The target was a STAS domain-containing protein from Mycobacteriaceae.

Target sequence: MTFRRPRTRRRHRDRARFVCRVEHSTTIVAVRGDIDGSNAYDLLQEARGRTVIRHAPLILDLTAVTFLGADGLRTLLAISRRHASTAPPWIVVPGRAASRLLQIGDTARQIPTAESVHEALTILFWDDLVNG

Starting nanobody binder, numbered sequentially along the chain: QVQLVESGGGLVQAGGSLRLSCAASGSSSNFHYVGWYRQAPGKQRELVAAIFLDRKPRYADSVKGRFTLSRDNAKNTVYLQMNSLKPEDTAVYYCNVRNRDRYWGQGTQVTVSS

Co-folded model of the target and the binder:
């Protein structure tokens, strides 16, 4: 557990970086660092921007996330509930930290997941039709 | 864990029909991905039909119009209706499902004779 004192730049907002790229018409949003109450809303807005506003499939890559707090989990659940009423599809690649929280908090398995970005792309685009 | 039991394979003449079933047992029934794969001897495994979440089923071009994938979430079962079967459809057919973990069935043989 780490104590962190406030700074003039609101250091909590610098706890995570969001990097976007596009592969096969799918947006991949990669997150590095910690997701907590200070930045969970930013995660929601990225997902909404990609799936609702830009109408594009989304892979949320959390493999470089070191901490996912309760607000992060609530955000993922909110995206999942809203996504069931909208297209295009989305999928989460949780990594170690997010996988542990999902096992505890998403017992109904509402959040769609894959084990890697490659697998997520396969699920979304059938790139695995010729490979097993 | 989840266990998959495939059934409905067998020997059928060209032009005939078969219905494959894949029943999942275990505590998890919320599968986000359901797919049918097939593998002929000496060939690579190929995806035949799939459903992701609640979207429309998708099909490989080679089976489109002849095969229909459906699911019954109440029975935790997935079906592949195969009509107008051809000798080239001969293969072992595998059910694949995923929630957070991926599960495969053991396969069921489909043989289409001319």
């Amino acid at each position: 557990m780490t104590f962190r004192r406030p700074r003039t730049r609101r250091r909590h907002r610098d706890r995570a970086r969001f990097v976007c790229r596009v592969e096969h018409s799918t947006t991949i949003v990669a997150v590095r660092g910690d997701i907590d109450g200070s930045n969970a809303y930013d995660l929601l807005q990225e997902a909404r921007g990609r799936t609702v506003i830009r109408h594009a499939p989304l892979i949320l890559d959390l493999t470089a996330v070191t901490f996912l707090g309760a607000d992060g989990l609530r955000t993922l659940l909110a995206i999942s509930r809203r996504h069931a009423s909208t297209a295009p599809p989305w999928i989460v690649v949780p990594g170690r930290a997010a996988s542990r929280l999902l096992q505890i908090g998403d017992t109904a398995r509402q959040i769609p997941t894959a084990e890697s970005v490659h697998e997520a792309l396969t699920i979304l685009f059938w790139d695995d039709l010729v490979n097993g | 864990q989840v266990q998959l039991v495939e059934s409905g394979g067998g020997l059928v003449q060209a032009g005939g029909s078969l219905r494959l079933s894949c029943a999942a047992s275990g505590s998890s029934s919320n599968f986000h991905y359901v797919g049918w794969y097939r593998q002929a001897p000496g060939k690579q495994r190929e995806l035949v039909a799939a459903i992701f979440l609640d979207r429309k089923p998708r099909y490989a071009d080679s089976v489109k119009g002849r095969f229909t994938l459906s699911r019954d979430n109440a029975k935790n079962t997935v079906y592949l209706q195969m009509n107008s079967l051809k000798p080239e459809d001969t293969a072992v057919y595998y059910c694949n499902v995923r929630n957070r973990d991926r599960y495969w069935g053991q396969g069921t043989q489909v043989t289409v004779s001319s």

All structures and binding effects described here were computed, and none were measured.

## Variant 1: A50V

The binder's Ala50, in CDR2, only grazed the target's Trp126. With A50V, the binder was predicted to bind about as well as the starting design, which remained the reference. Valine rested against Trp126, and the binder's Tyr103 gained a hydrogen bond to the target's Arg109, but neither brought an evident benefit.

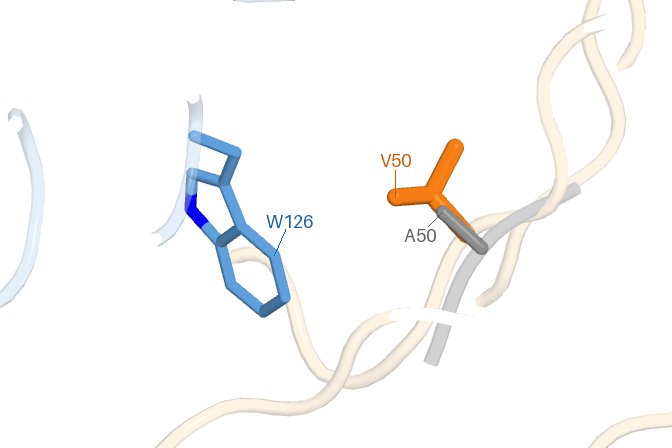
A50V beside the target's Trp126, with the old side chain in gray, the new one in orange and target residues in blue. Throughout, dashed lines are the polar contacts of just the one model drawn; the text follows the consensus of the predictions, so the two can differ.

## Variant 2: F52W+R98F

The binder's Phe52 lay against the target's Pro89, Ile91, Ile123 and Leu124. Arg98, in CDR3, touched the target's Ala114, hydrogen-bonded to its Thr113 backbone and formed a salt bridge with Glu119. The F52W+R98F variant was predicted to engage the target less strongly than the reference did. It could not be placed reliably, so crowding at 52 and lost polar bonds at 98 were only possible explanations.

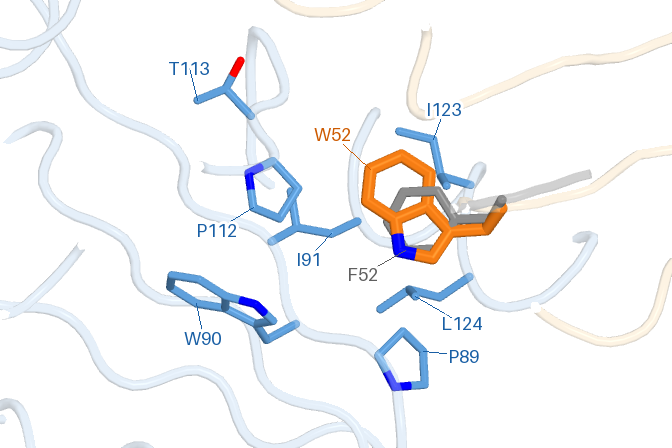
F52W among target residues including Pro89, Ile91, Ile123 and Leu124.

## Variant 3: N30Q

In CDR1, Asn30 touched the target's Arg109 and hydrogen-bonded to the backbone there and at Ala108. Carrying N30Q, the binder formed a modelled interaction that roughly matched that of the reference, which was kept. The longer glutamine found no stable contact. However, the binder's Phe52 reached the target's Pro112, and Arg55 bonded to the target backbone at Ser85 and Ala87, perhaps compensating.

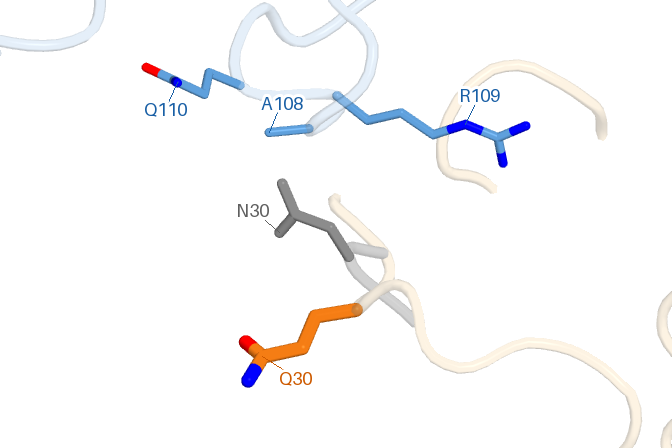
N30Q near the target's Ala108, Arg109 and Gln110.

## Variant 4: S28D+N30R+Y33N

All of these positions lay in CDR1, where Ser28 and Asn30 met the target's Arg109 and Tyr33 covered its Ile123. As for S28D+N30R+Y33N, the binder ended up with weaker predicted binding. Its position on the target was uncertain. Placing arginine near Arg109 or stripping the ring from Ile123 could have hurt, but the effects could not be separated.

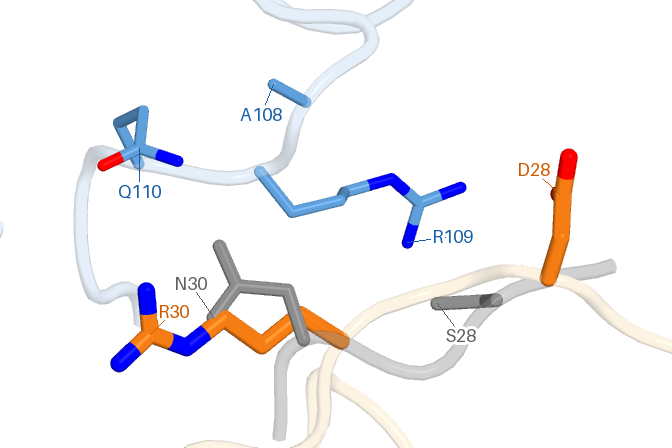
S28D and N30R near the target's Ala108, Arg109 and Gln110.

## Variant 5: R98T+R100N

The binder's Arg98 paired with the target's Glu119. Arg100 paired with the target's Asp106, bonded to its backbone and touched Leu102, Thr113 and the like-charged Arg109. The R98T+R100N variant was predicted to hold the target less strongly than the reference did. No dependable binding geometry emerged. The shorter side chains may have been unable to reach what the arginines had touched.

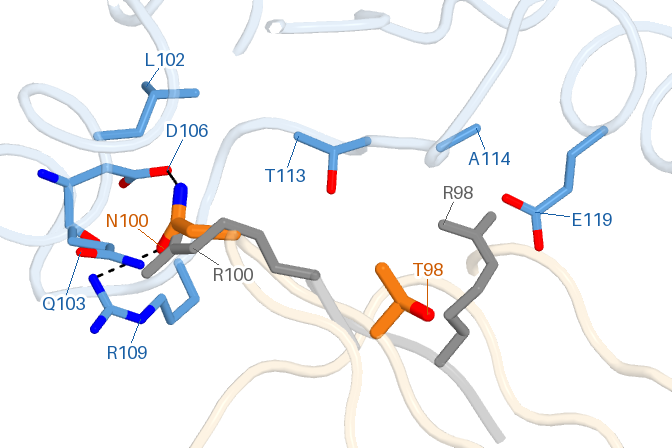
R98T and R100N with target residues including Asp106, Arg109, Thr113 and Glu119.

## Variant 6: R100Y

Here the binder's Arg100 was replaced alone, removing both its salt bridge with the target's Asp106 and its positive charge beside Arg109. Carrying R100Y, the binder formed a stronger computed interaction and became the reference.

Tyr100 contacted the target's Leu102, Gln103, Asp106, Arg109, Ile111 and Thr113, with hydrogen bonds to Asp106 and the Ile111 backbone. Among other shifts, the binder's Arg102 gained a salt bridge with the target's Glu115, while Asn99 lost its bond to Arg109. A neutral ring probably suited this mixed site by filling more of it, remaining able to bond and ending the charge repulsion.

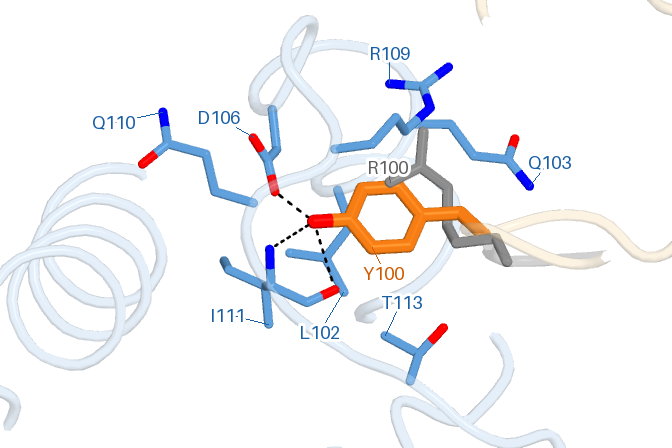
R100Y among target residues including Leu102, Gln103, Asp106, Arg109 and Ile111.

## Variant 7: D54E+R98K

The binder's Asp54, in CDR2, had no lasting target contact. Arg98 now bonded to the target's Thr113, touched Ala114 and Glu115, and paired with Glu119. With D54E+R98K, the binder ended up with better predicted binding, and both substitutions entered the reference. Glu54 also stayed clear of the target, while Lys98 kept arginine's contacts except the salt bridge. The contacts did not explain the gain, and neither substitution was tested alone.

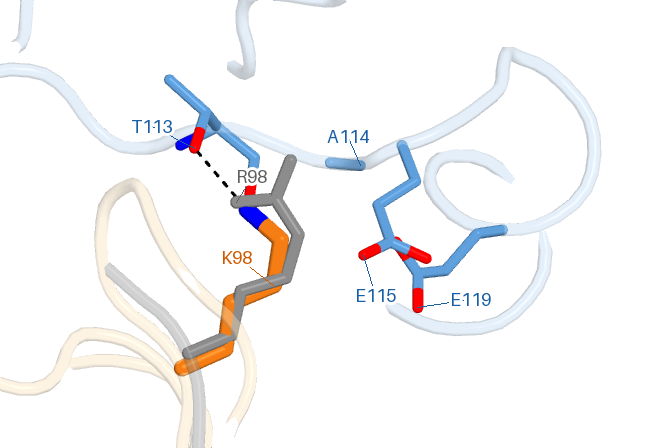
R98K beside the target's Thr113, Ala114, Glu115 and Glu119.

## Variant 8: R55L+Y100Q

The binder's Arg55, in CDR2, leaned on the target's Pro89, and Tyr100 filled the site around Asp106. The R55L+Y100Q variant engaged the target less strongly in the model than the reference did. Leu55 still met Pro89. Gln100 hydrogen-bonded to the target's Asp106, Arg109 and Ile111 backbone but no longer reached Leu102 or Gln103. This suggested that hydrogen bonds could not replace the ring's broad surface, although R55L may have contributed.

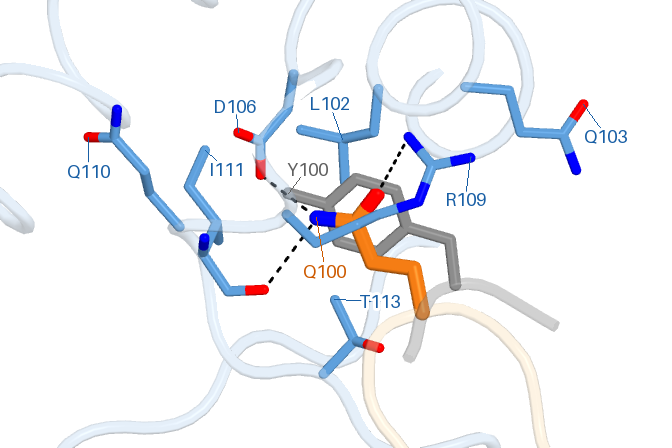
Y100Q among target residues including Leu102, Gln103, Asp106, Arg109 and Ile111.

## Variant 9: R55K+R58L+R102S

The binder's Arg55 touched the target's Pro89, while Arg58 bonded to the Ile123 backbone and lay along Trp126 and Asp127. Arg102, in CDR3, paired with the target's Glu115 and Glu119. Carrying R55K+R58L+R102S, the binder formed a far weaker predicted interaction than the reference. The model gave no trustworthy placement. Leucine's side chain cannot hydrogen-bond and serine cannot form salt bridges, so anchors at both 58 and 102 may have been lost.

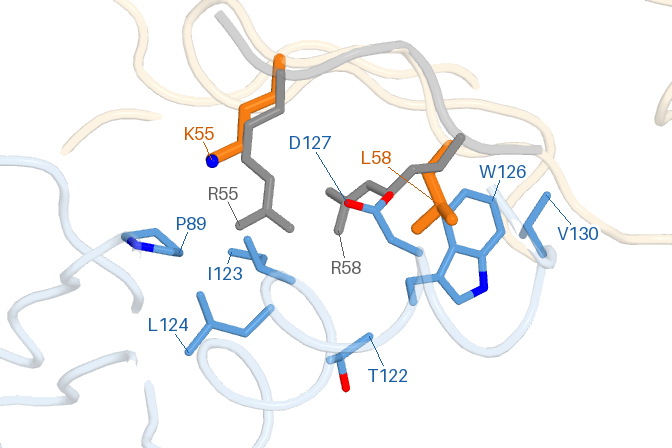
R55K and R58L, with the variant laid onto the earlier design's pose, near the target's Pro89, Ile123, Trp126 and Asp127.

## Variant 10: H32F+Y33W+Y100G

In CDR1, His32 bonded to the target's Arg109 backbone and touched Pro112, and Tyr33 covered Ile123. The binder's Tyr100 occupied the site around the target's Asp106. As for H32F+Y33W+Y100G, the binder was expected to bind worse. Phe32 met Pro112 and Thr113 without the hydrogen bond, and Trp33 stayed on Ile123. Gly100 merely brushed Thr113, and the binder's Lys98 lost its bonds to that residue. Emptying the tyrosine's site was a likely cause, though not an isolated one.

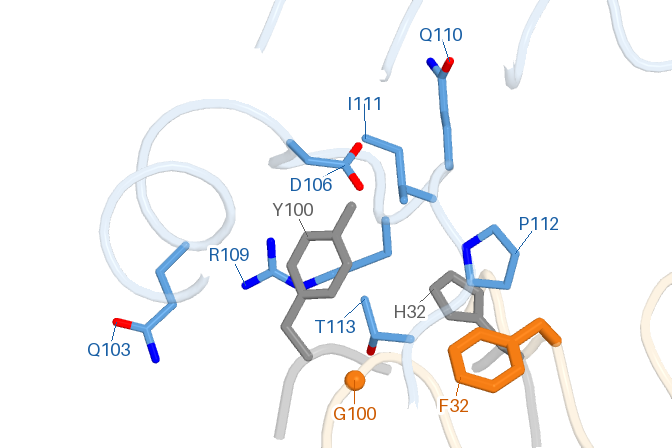
H32F and Y100G near target residues including Asp106, Arg109, Pro112 and Thr113.

## Variant 11: F52Y

The binder's Phe52 now sat against the target's Ile91, Pro112 and Ile123. The F52Y variant was predicted to engage the target far less strongly than the reference did. Tyrosine kept those contacts and added a hydrogen bond to the target's Trp90 backbone, while the binder's Arg102 lost its salt bridge with Glu115. A hydroxyl can be costly to bury in nonpolar surroundings, but the contacts did not clearly account for so large a drop.

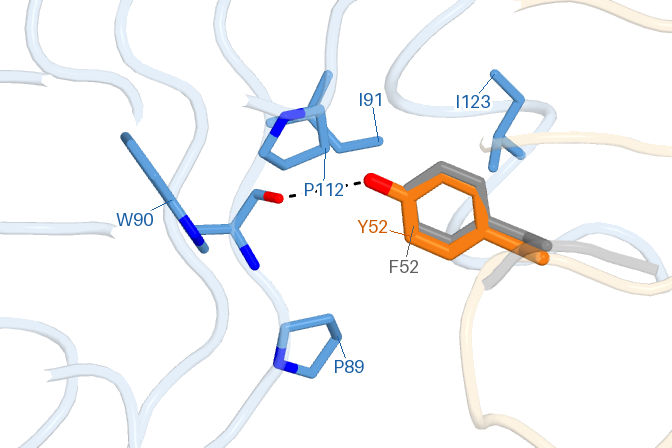
F52Y beside the target's Pro89, Trp90, Ile91, Pro112 and Ile123.

## Variant 12: F52Y+N99E

Along with Phe52 on the nonpolar patch, this variant changed Asn99 in CDR3, which touched the target's Arg109 and bonded through its own backbone to Thr113. Carrying F52Y+N99E, the binder formed a weaker computed interaction than the reference. Glu99 kept those contacts and added a salt bridge with Arg109. Tyr52 met Ile91 and Ile123 but neither Pro112 nor Trp90. The loss was smaller than with F52Y alone, so the new charge pair may have offset part of it.

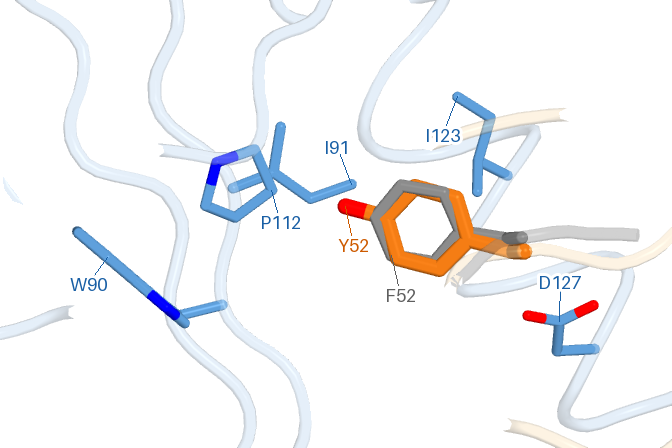
F52Y near target residues including Trp90, Ile91, Pro112 and Ile123.

## Variant 13: S28N

The binder's Ser28 no longer made a consistent contact with the target. With S28N, predicted binding ended up about the same, and the reference was unchanged. Asn28 only skimmed the target's Thr107 and Arg109, probably too lightly to matter.

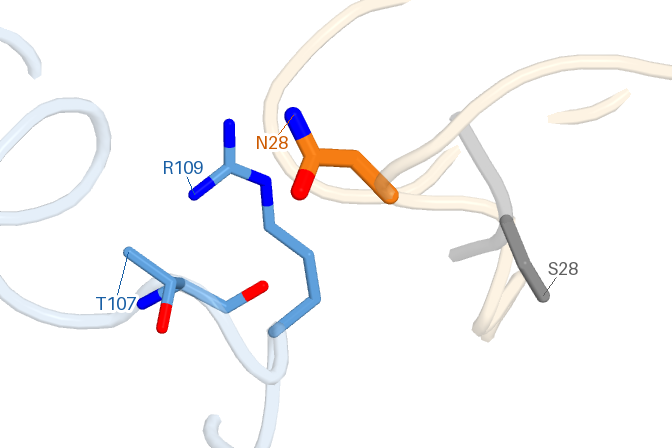
S28N near the target's Thr107 and Arg109, with the old binder laid onto the new pose.

## Variant 14: K98N+N99S

The binder's Lys98 bonded to the target's Thr113 and lay along Ala114 and Glu115, while Asn99 met Arg109 and Thr113. The K98N+N99S variant was modelled as engaging the target far less strongly than the reference did. Asn98 retained only the bond to the Thr113 backbone, and Ser99 hardly reached Arg109. Shortening both side chains, and removing a positive charge near the target's glutamates, probably loosened CDR3's grip.

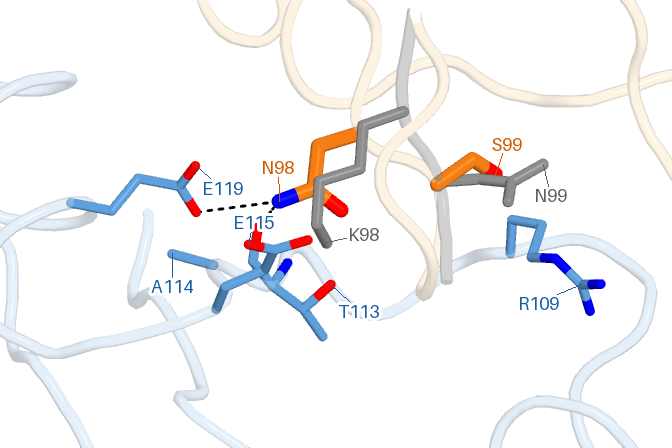
K98N and N99S near the target's Arg109, Thr113, Ala114, Glu115 and Glu119.

## Variant 15: S28N+F52Y+R55Y

The binder's Ser28 was free of the target, Phe52 lay against Ile91, Pro112 and Ile123, and Arg55 touched Pro89. Carrying S28N+F52Y+R55Y, the binder formed a stronger predicted interaction and became the reference.

Tyr55 stayed on Pro89 and hydrogen-bonded to the target's His83 and Ala87 backbone. Tyr52 extended its contacts to Pro89 and Leu124 and bonded to the Trp90 backbone. Asn28 remained peripheral, and the binder's Lys98 and Tyr100 gave up some contacts. Since S28N alone had been neutral and F52Y alone very unfavorable, Tyr55 may have seated CDR2 in a way that accommodated Tyr52. R55Y was never tested alone, however.

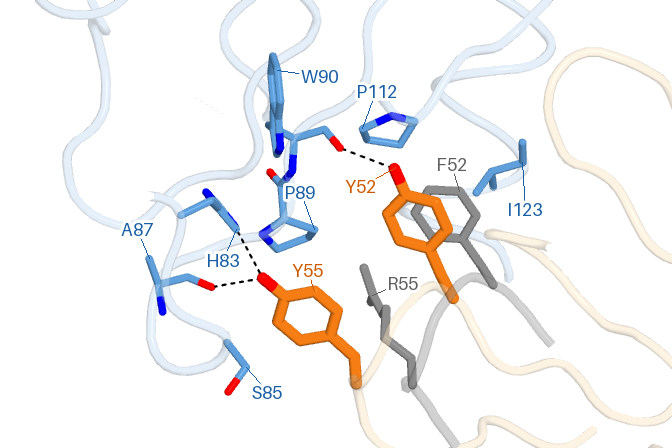
F52Y and R55Y among target residues including His83, Ala87, Pro89 and Trp90.

## Variant 16: Y52W+L53S+Y55W

The binder's Tyr52 and Tyr55 both hydrogen-bonded to the target around Pro89, and Leu53 rested on its Pro112. As for Y52W+L53S+Y55W, the binder was predicted to bind far worse. Trp52 kept the nonpolar contacts and Trp55 met the target's Pro57, Pro88 and Pro89, but neither reproduced the hydrogen bonds. Ser53 lost touch with the target. Larger rings and a new salt bridge from the binder's Lys64 to the target's Asp127 apparently could not cover these losses.

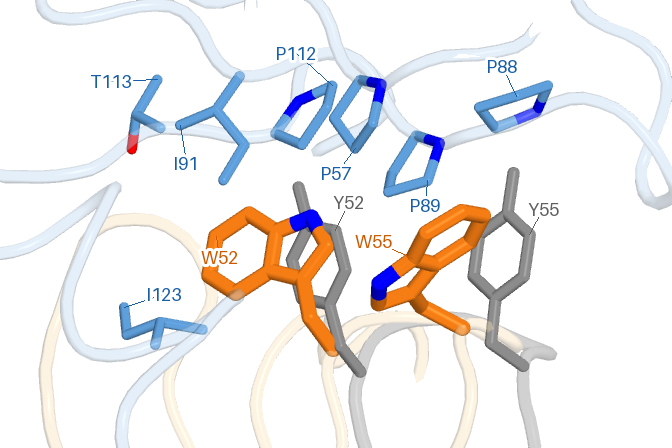
Y52W and Y55W near target residues including Pro57, Pro88, Pro89 and Ile91.

## Variant 17: N30E+Y59V

The binder's Asn30 bonded to the target backbone at Ala108 and Arg109, and Tyr59, in CDR2, grazed Trp126. The N30E+Y59V variant was expected to engage the target less strongly than the reference did. Glu30 made no persistent contact, and Val59 remained marginal. N30Q had shed the same bonds without penalty, so the negative charge or the change at 59 may have mattered more.

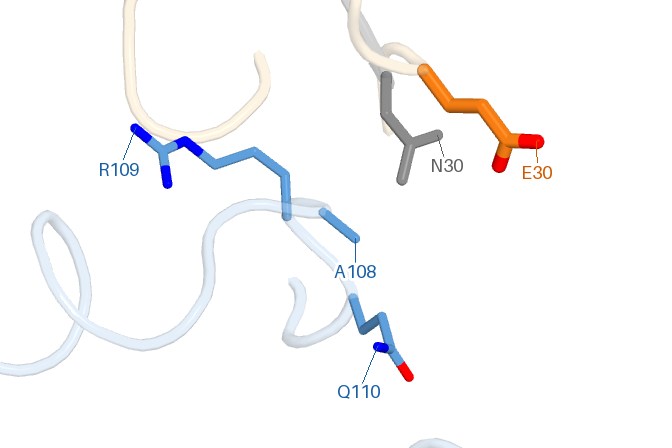
N30E near the target's Ala108, Arg109 and Gln110.

## Variant 18: N30T+Y55L+Y59F

The binder's Asn30 and Tyr59 were changed again, together with Tyr55, which bonded to the target's His83 and Ala87. Carrying N30T+Y55L+Y59F, the binder formed a far weaker modelled interaction than the reference. Thr30 and Phe59 made only faint contacts, and Leu55 touched just Pro89. The binder's unchanged Tyr52 lost the target's Pro89, Pro112 and Trp90. This fitted the idea that Tyr52 depended on Tyr55, without proving it.

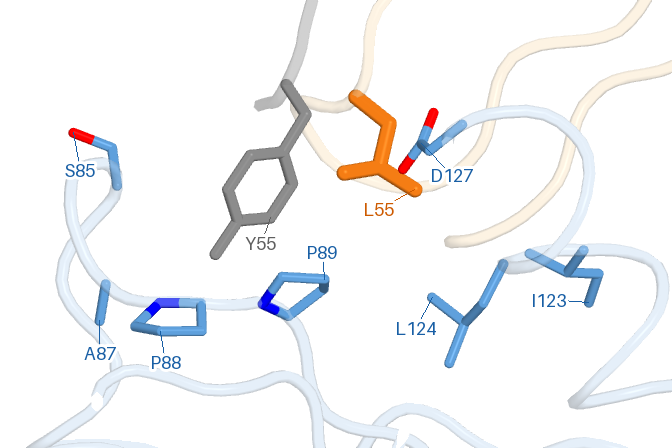
Y55L near target residues including Ser85, Ala87, Pro88 and Pro89.

## What the predictions favored

The best design was variant 15, carrying S28N+F52Y+D54E+R55Y+R98K+R100Y. It was predicted to bind far better than the starting nanobody, with a confidently modelled interface.

Final sequence: QVQLVESGGGLVQAGGSLRLSCAASGSNSNFHYVGWYRQAPGKQRELVAAIYLEYKPRYADSVKGRFTLSRDNAKNTVYLQMNSLKPEDTAVYYCNVKNYDRYWGQGTQVTVSS

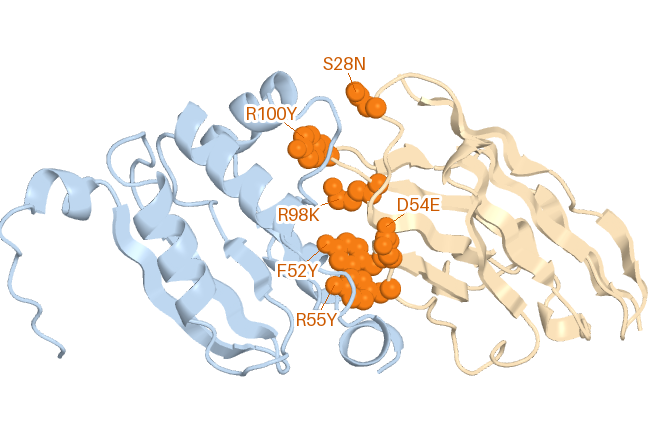
The whole final complex, with the target in pale blue, the binder in pale orange and side chains that differ from the start as orange spheres.

In CDR3, the predictions favored a neutral aromatic side chain able to hydrogen-bond at 100, where tyrosine filled the target's site between Leu102, Asp106 and Arg109. They also favored long, positive residues at 98 and 102, facing the target's Glu119, with Asn99 against Arg109.

In CDR2, they favored tyrosines at 52 and 55 together, covering the target's nonpolar surface from Pro89 to Ile123 and bonding at its edge. Leu53 on the target's Pro112 and Arg58 beside its Trp126 supported them, as did CDR1's His32 and Tyr33. Positions 28, 30 and 50 tolerated conservative substitutions.

The predictions argued against Tyr52 without Tyr55. They also disfavored combinations that put tryptophan at 52, shrank residues 98 to 100 or removed the arginines at 58 and 102.